Designing a minibinder against a clostridial recombinase domain

The target is a resolvase/invertase-type recombinase catalytic domain from Clostridium saccharobutylicum: MKVAIYANNSLTMNCDEQLRLCKEYINSYYNENYIDKVFIYEEKSTSTNNNFVFSKLMADAASKNFDILICYNLKSFFKNLKNFQNTYTLLDHYGIDLISVSEKLNTNTNPYEKPLISLILNAFLNLEG

The starting design is a 63-residue minibinder: NEREELADELFEKFLDYLEAAASGDKKKTAEAEKELLEAYAKVLKKIRELREERGGKGGGENN

In silico complex, binder last:
Amino acid sequence: MKVAIYANNSLTMNCDEQLRLCKEYINSYYNENYIDKVFIYEEKSTSTNNNFVFSKLMADAASKNFDILICYNLKSFFKNLKNFQNTYTLLDHYGIDLISVSEKLNTNTNPYEKPLISLILNAFLNLEG
Amino acid sequence: NEREELADELFEKFLDYLEAAASGDKKKTAEAEKELLEAYAKVLKKIRELREERGGKGGGENN
């Protein structure tokens, strides 16, 4: 199993701390023998290139380079429901599970979360138009 | 704008519900579920209002 960690500096938590907490989650939840590789994606810049690392992450996801995406906090990672919809739809299409450590989202292990996410996203789609 | 605010509230209540459910606290989960349902109902109400504005006064096909 290949895992990707995405960390994005915020006012409350830097990338290094997010990485540490995500790695602790992996170690406590998954056996080391099941983890073939951990890919690290750190978006430390707040300049006009702050989406470059995220774009690389999504290109690698489309190539199926990993099976699970882990972030520490969805509220910080996704600014709004539209951002979440765009990314989740692609991850779901690629067969990549999403984990958020702080909100305790784990689509790999929880059968309720994908149907609930679909319900929320369908409501948002109808709200837009 | 109001549509963005409603969507942001819905997302926030969804995440709150996930956290409450994972905690195992049935009272917190029930409260978070109620708040999620209320946010969802506000979105449905706004959808209905927008469809009525497009379909004219009080007589849209989706009334």
């Amino acid at each position: 199993m290949k895992v990707a960690i995405y960390a994005n500096n915020s006012l409350t938590m830097n990338c290094d701390e997010q990485l540490r907490l995500c790695k602790e989650y992996i170690n406590s939840y998954y056996n080391e023998n099941y983890i073939d590789k951990v890919f690290i994606y750190e978006e430390k810049s707040t300049s006009t290139n702050n989406n470059f690392v995220f774009s690389k992450l999504m290109a690698d996801a489309a190539s199926k380079n990993f099976d699970i995406l882990i972030c520490y906090n969805l509220k910080s990672f996704f600014k709004n429901l539209k951002n979440f919809q765009n990314t989740y739809t692609l991850l779901d299409h690629y067969g990549i599970d999403l984990i958020s450590v702080s909100e305790k989202l784990n689509t790999n292990t929880n059968p309720y979360e994908k149907p609930l996410i679909s319900l929320i996203l369908n409501a948002f789609l109808n709200l837009e138009g | 704008n109001e549509r963005e605010e409603l969507a942001d509230e819905l997302f926030e209540k969804f995440l709150d519900y996930l956290e409450a459910a994972a905690s195992g606290d049935k009272k917190k989960t029930a409260e978070a579920e109620k708040e999620l349902l209320e946010a969802y109902a506000k979105v449905l109400k706004k959808i209905r209002e927008l469809r009525e504005e497009r379909g004219g006064k009080g007589g849209g096909e989706n009334n």

The site combines a hydrophobic surface (target L81, F84, L116, I120, A123, F124 and L127) with a charged edge (K75, E103, K104 and E113). The binder lays two helices against it. All structures and binding outcomes here come from computation, not measurement. Each variant is built on the incumbent, the best design so far, and compared with it. Changed positions are always the binder's.

1. The changes are Y to H at position 40, K to R at 42 and G to A at 55, all in the second helix. Y40 rests on target L119 and A123; the others make no steady contact. Is this variant predicted to bind more tightly than the incumbent? Result: No, less tightly, and the starting design stays. The complex cannot be modelled with confidence, so contacts offer no explanation.

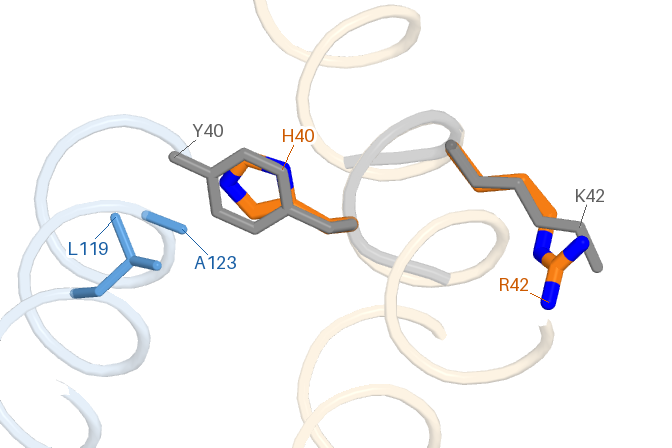
Y40H and K42R with target L119 and A123, showing old side chains in gray, new ones in orange and target residues in blue. Each close-up shows one of several predicted models, with close polar atoms joined by dashes; the discussion ignores those that don't recur across predictions.

2. The changes are R to Y at position 3, I to K at 47 and R to Q at 54. R3, in the first helix, touches target L127, I47 lies against N126 and L127, and R54 grazes G129. Are they harmful or helpful to the modelled complex? Result: Harmful, and they are dropped. No reliable pose emerges. A charge at the hydrophobic contact of position 47 may be costly, but it is not tested alone.

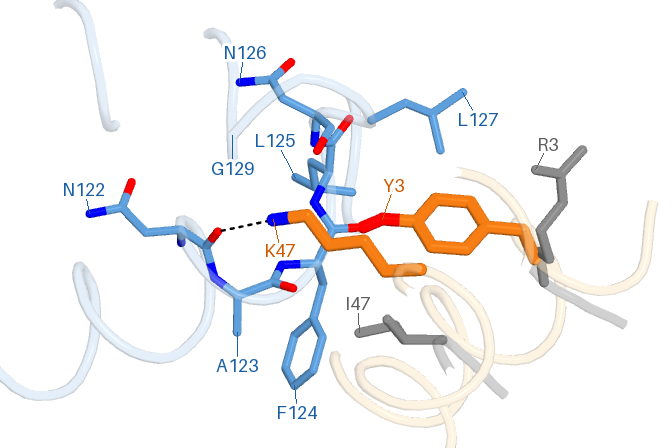
I47K and R3Y near target F124, N126 and L127.

3. The changes are Y to H at position 40, which contacts target L119 and A123, and I to V at 47, which contacts N126 and L127. Is it true that predicted binding is unaffected? Result: No, it rises, and this becomes the incumbent. H40 keeps L119 and V47 keeps both partners, while binder L10 gains target L81 and binder F14 gains F84. The smaller side chains may let the first helix settle closer, though neither earns the credit alone.

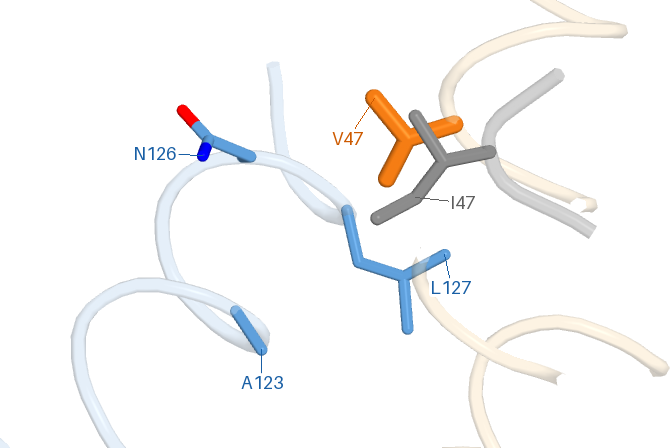
I47V with target A123, N126 and L127.

4. The changes are F to Y at position 14, E to R at 19 and L to I at 44. F14 sits among target F84, L116, I117 and I120, while E19 brushes E103 and L44 brushes A123. How is binding expected to change? Result: It improves, and all three are carried forward. Y14 holds the same partners except I117, I44 still skims A123, and R19 forms a salt bridge with E103. Binder F11 and E12 also pick up target K75. Replacing repulsion with attraction at E103 plausibly helps, but the changes are not separated.

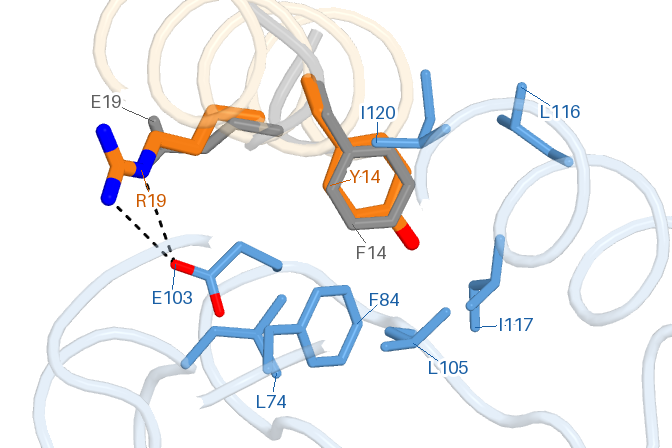
F14Y and E19R with target F84, E103, L116, I117 and I120.

5. The changes are R to I at position 3, which touches target L127, and R to N at 19, which pairs with E103. Is the predicted binding tighter than the incumbent's? Result: No, far weaker, and both arginines stay. The variant finds no dependable placement. Two long, charged side chains go at once, so the loss cannot be assigned to either.

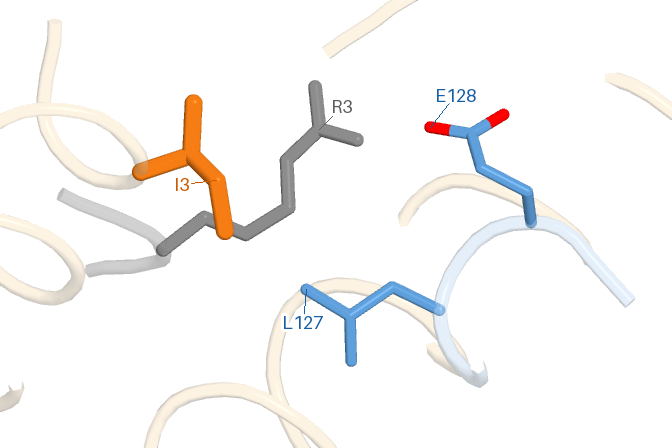
R3I near target L127 and E128.

6. The change is L to W at position 15, in the first helix, where leucine nestles against target L74 and K75. Does it harm or help the predicted complex? Result: It harms it greatly, so L15 stays. The binding geometry becomes uncertain. The likely reason is that the large, rigid indole ring does not fit a space that accommodates leucine.

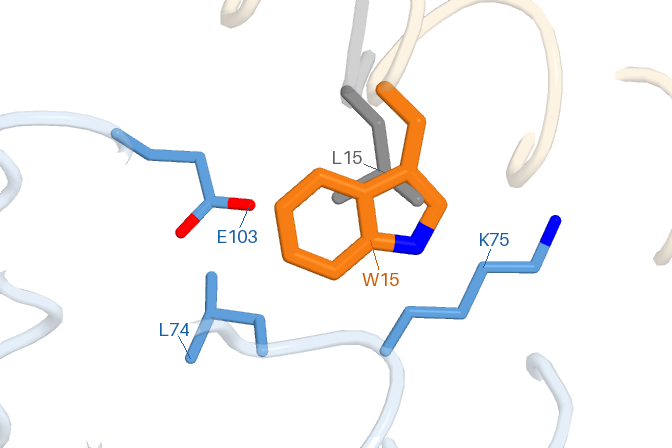
L15W with target L74, K75 and E103.

7. The change is K to A at position 46, in the second helix, where lysine leans on target L127. Is it true that this leaves computed binding unaffected? Result: No, it drops sharply, and K46 stays. Alanine hardly reaches L127. Lysine has a long hydrocarbon stem beneath its charge, and that stem probably supplies useful hydrophobic contact.

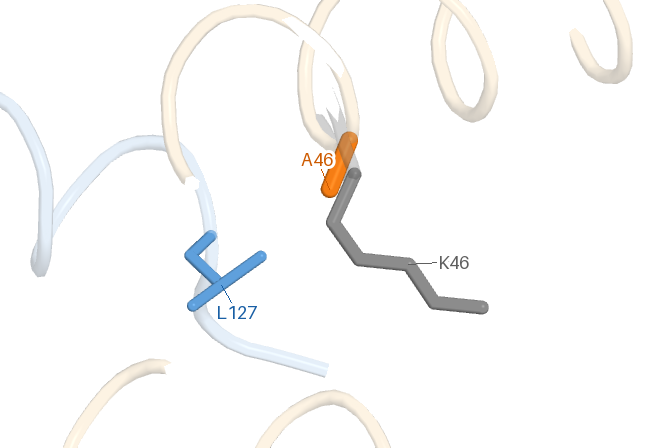
K46A beside target L127.

8. The change is A to R at position 21, in the first helix, where alanine has no lasting contact with the target. What does this do to predicted binding? Result: It boosts it, giving a new incumbent. R21 makes a salt bridge with target E113 and a hydrogen bond to the backbone of K104. Arginine's length and positive tip appear to engage polar partners that alanine cannot reach.

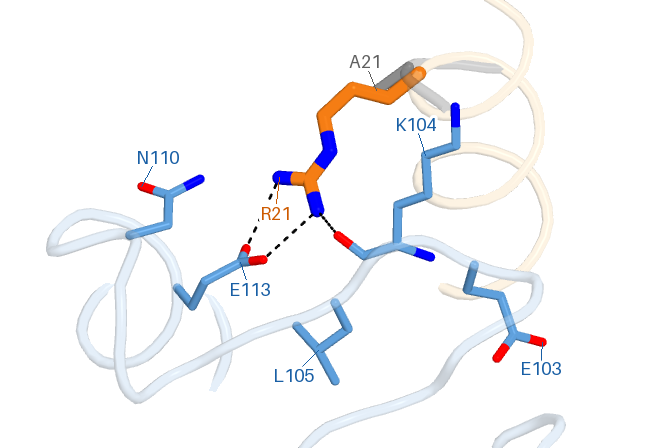
A21R with target K104, L105 and E113.

9. The changes are R to F at position 3, L to Y at 15 and I to Y at 44. R3 contacts target L127, L15 contacts L74 and K75, and I44 grazes A123. Is the variant expected to bind more tightly? Result: No, much less tightly, and it is set aside. F3 adds F124 and Y15 adds a hydrogen bond to E103, while Y44 has no steady partner. However, binder R19 loses E103, F11 loses K75 and V43 loses L127. The new rings may displace existing contacts, and crowding at 15 would fit the tryptophan result.

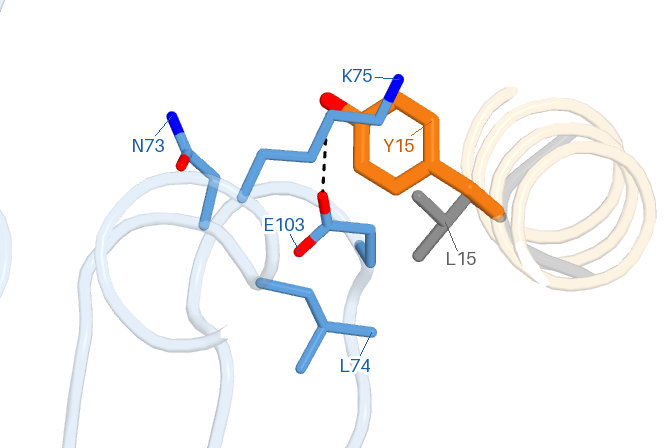
L15Y with target L74, K75 and E103.

10. The change is L to M at position 36, in the second helix, where leucine meets target I120. Is it harmful or helpful in the model? Result: Very harmful, so L36 stays. M36 reaches L116 as well, and binder H40 gains A123 and a hydrogen bond to the L119 backbone. Yet binder V43 and K46 lose L127, and L10 loses L81. Methionine may shift the helix, trading valuable contacts for lesser ones.

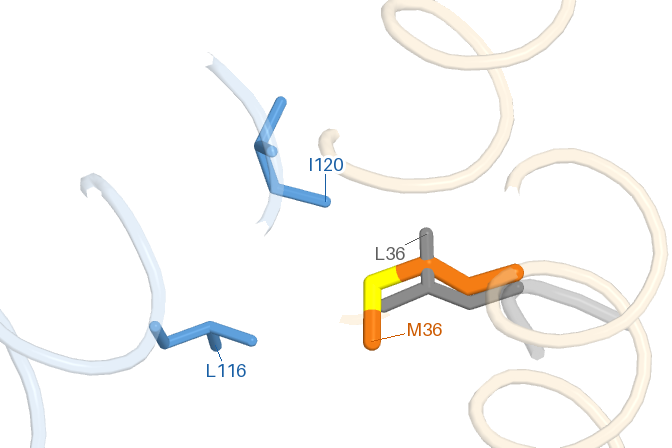
L36M with target L116 and I120.

11. The changes are Y to F at position 14, which lies on target F84, L116 and I120, and L to M at 36, which touches I120. Is it true that predicted binding is unaffected? Result: No, it falls, and the incumbent stands. F14 keeps the same partners and M36 adds L116. Binder K46 again loses L127 and L10 loses L81, which points toward the methionine.

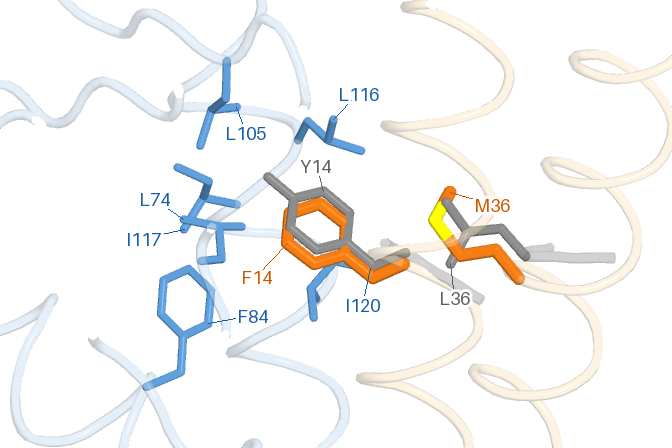
Y14F and L36M with target F84, L116 and I120.

12. The change is Y to F at position 14 alone, where tyrosine contacts target F84, L116 and I120. How does it alter computed binding? Result: It leaves binding about as is, and Y14 is retained. Phenylalanine meets the same residues, and binder L18 gains target L105. The hydroxyl seems dispensable, so it is an unlikely source of the gain in variant 4.

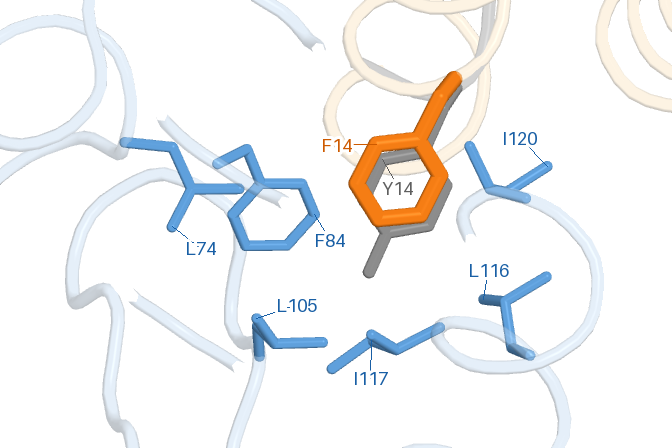
Y14F among target F84, L116, I117 and I120.

13. The changes are L to V at position 15, which rests on target L74 and K75, and L to M at 36, which rests on I120. Is this variant predicted to hold the target more tightly? Result: No, less tightly, and neither is kept. V15 only skims L74 and E103, while M36 stays on I120. Binder F11 loses K75, and K46 loses L127, as it does whenever M36 is present.

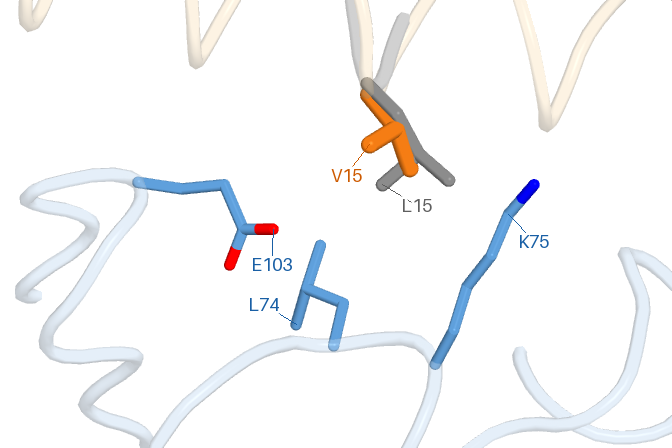
L15V near target L74, K75 and E103.

14. The changes are R to Y at position 21 and R to K at 51. R21 bonds to target E113 and the K104 backbone, and R51, in the second helix, hydrogen-bonds to N126. Do they harm or help the predicted complex? Result: They harm it severely and are discarded. No trustworthy pose is found. Tyrosine cannot form the E113 salt bridge, a plausible cause, though lysine at 51 may contribute.

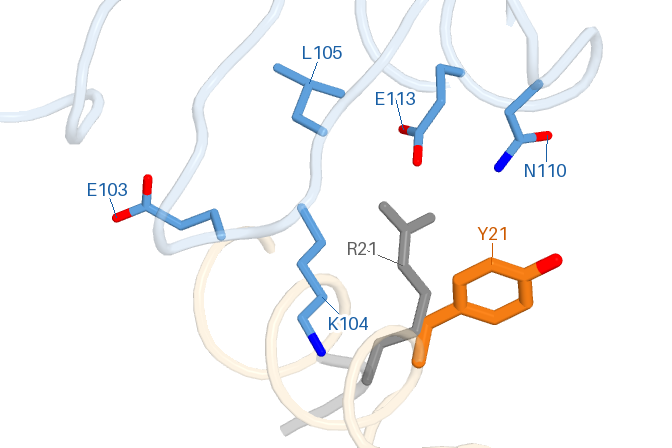
R21Y with target K104, L105 and E113.

15. The changes are L to K at position 18, A to S at 22 and V to E at 43. L18 touches target E103, A22 touches E103 and K104 and makes a backbone hydrogen bond to K104, and V43 lies on A123 and L127. Is it true that modelled binding is unaffected? Result: No, it drops steeply, and the incumbent remains. The binder's placement is unresolved. Putting polar groups at nonpolar contacts is probably costly, though no single change can be blamed.

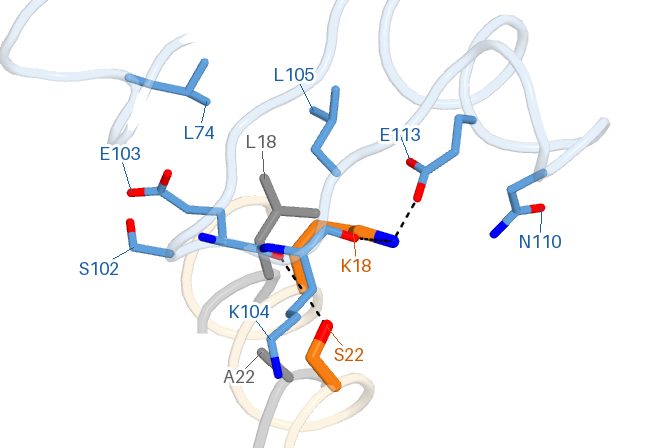
L18K and A22S near target E103, K104 and L105.

16. The change is L to V at position 15 alone, where leucine contacts target L74 and K75. What happens to predicted binding? Result: It stays about level, and L15 is retained. V15 only brushes L74, K75 and E103, but binder Y14 gains L74 and R3 gains a hydrogen bond to the L127 backbone, perhaps compensating. This suggests that M36 drives the loss in variant 13.

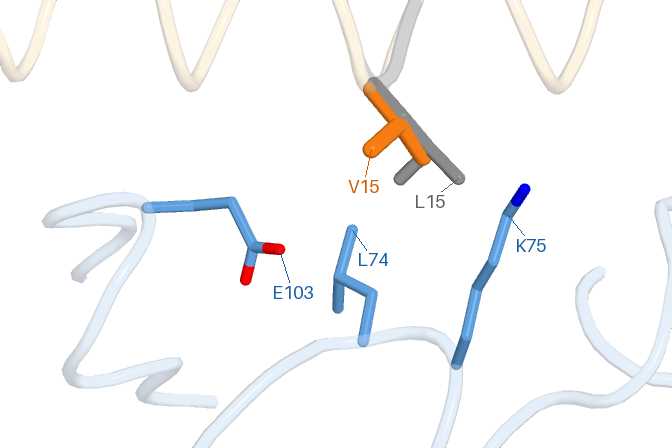
L15V with target L74, K75 and E103.

17. The change is K to L at position 57, in the loop after the second helix, where lysine has no steady target contact. Is tighter binding predicted? Result: No, it is about as tight, and K57 stays. Leucine finds no partner either, probably because this position lies outside the interface.

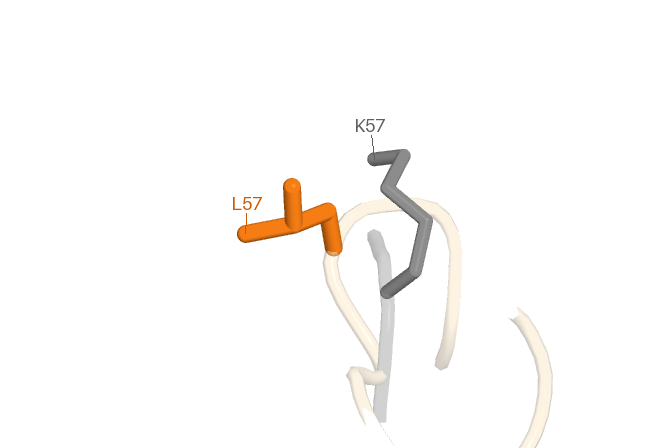
K57L, with no target residue close enough to draw.

18. The change is R to Q at position 19, where arginine forms a salt bridge with target E103. Is it harmful or helpful to the computed complex? Result: Neither; it is roughly neutral, and R19 stays. Q19 makes only glancing contact with E103, so the bridge appears optional. Any benefit from this position in variant 4 may come from removing the negative charge. Suspicion in variant 5 shifts toward I3, although asparagine is not glutamine.

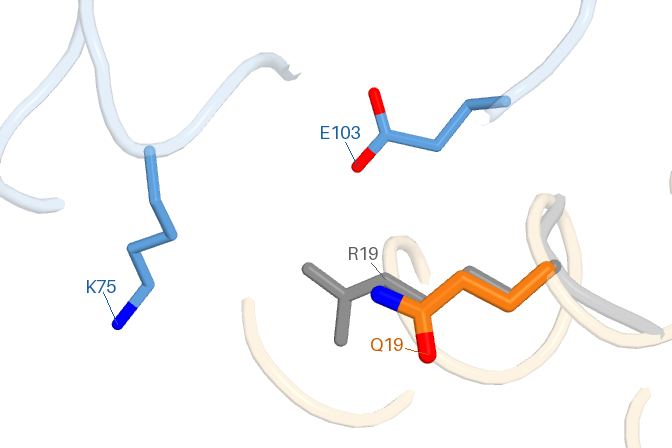
R19Q near target K75 and E103.

The best design overall is variant 8, which carries F14Y, E19R, A21R, Y40H, L44I and I47V. It has a confidently modelled interface and is predicted to bind far better than the start: NEREELADELFEKYLDYLRARASGDKKKTAEAEKELLEAHAKVIKKVRELREERGGKGGGENN

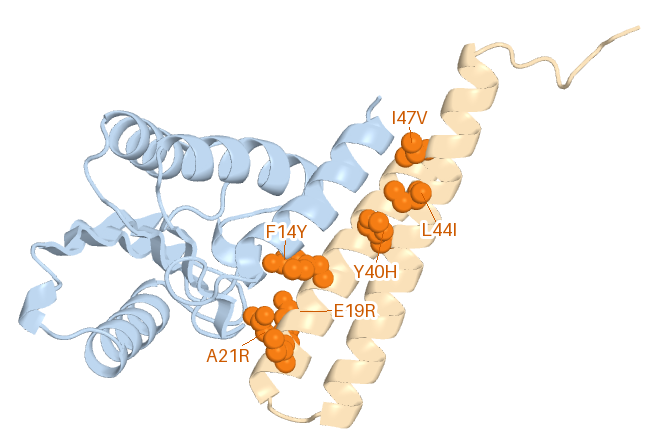
The final complex, with the target in pale blue, the binder in pale orange and side chains that differ from the start as orange spheres.

What does this target want from a binder? The predictions favor hydrophobic side chains along the first helix, with A7, L10, F11, Y14 and Y17 covering target L81, F84, L116, I120 and F124. Position 14 takes either tyrosine or phenylalanine, and position 15 takes leucine or valine. At the charged edge, the clearest single gain is arginine at 21, reaching target E113 and the K104 backbone. Binder E12 pairs with K75, while position 19 accepts arginine or glutamine.

On the second helix, the predictions favor leucine at 36 against target I120, the pairing of H40 and V47, and a long side chain such as lysine at 46, which joins R3, V43 and V47 around target L127. They disfavor tryptophan at 15, methionine at 36 and alanine at 46. On weaker evidence from combined changes, they also discourage tyrosine at 15 or 21, replacing R3, and adding charges at 18, 43 or 47. A new contact is no guarantee of a predicted gain, especially when hold on L127 is lost.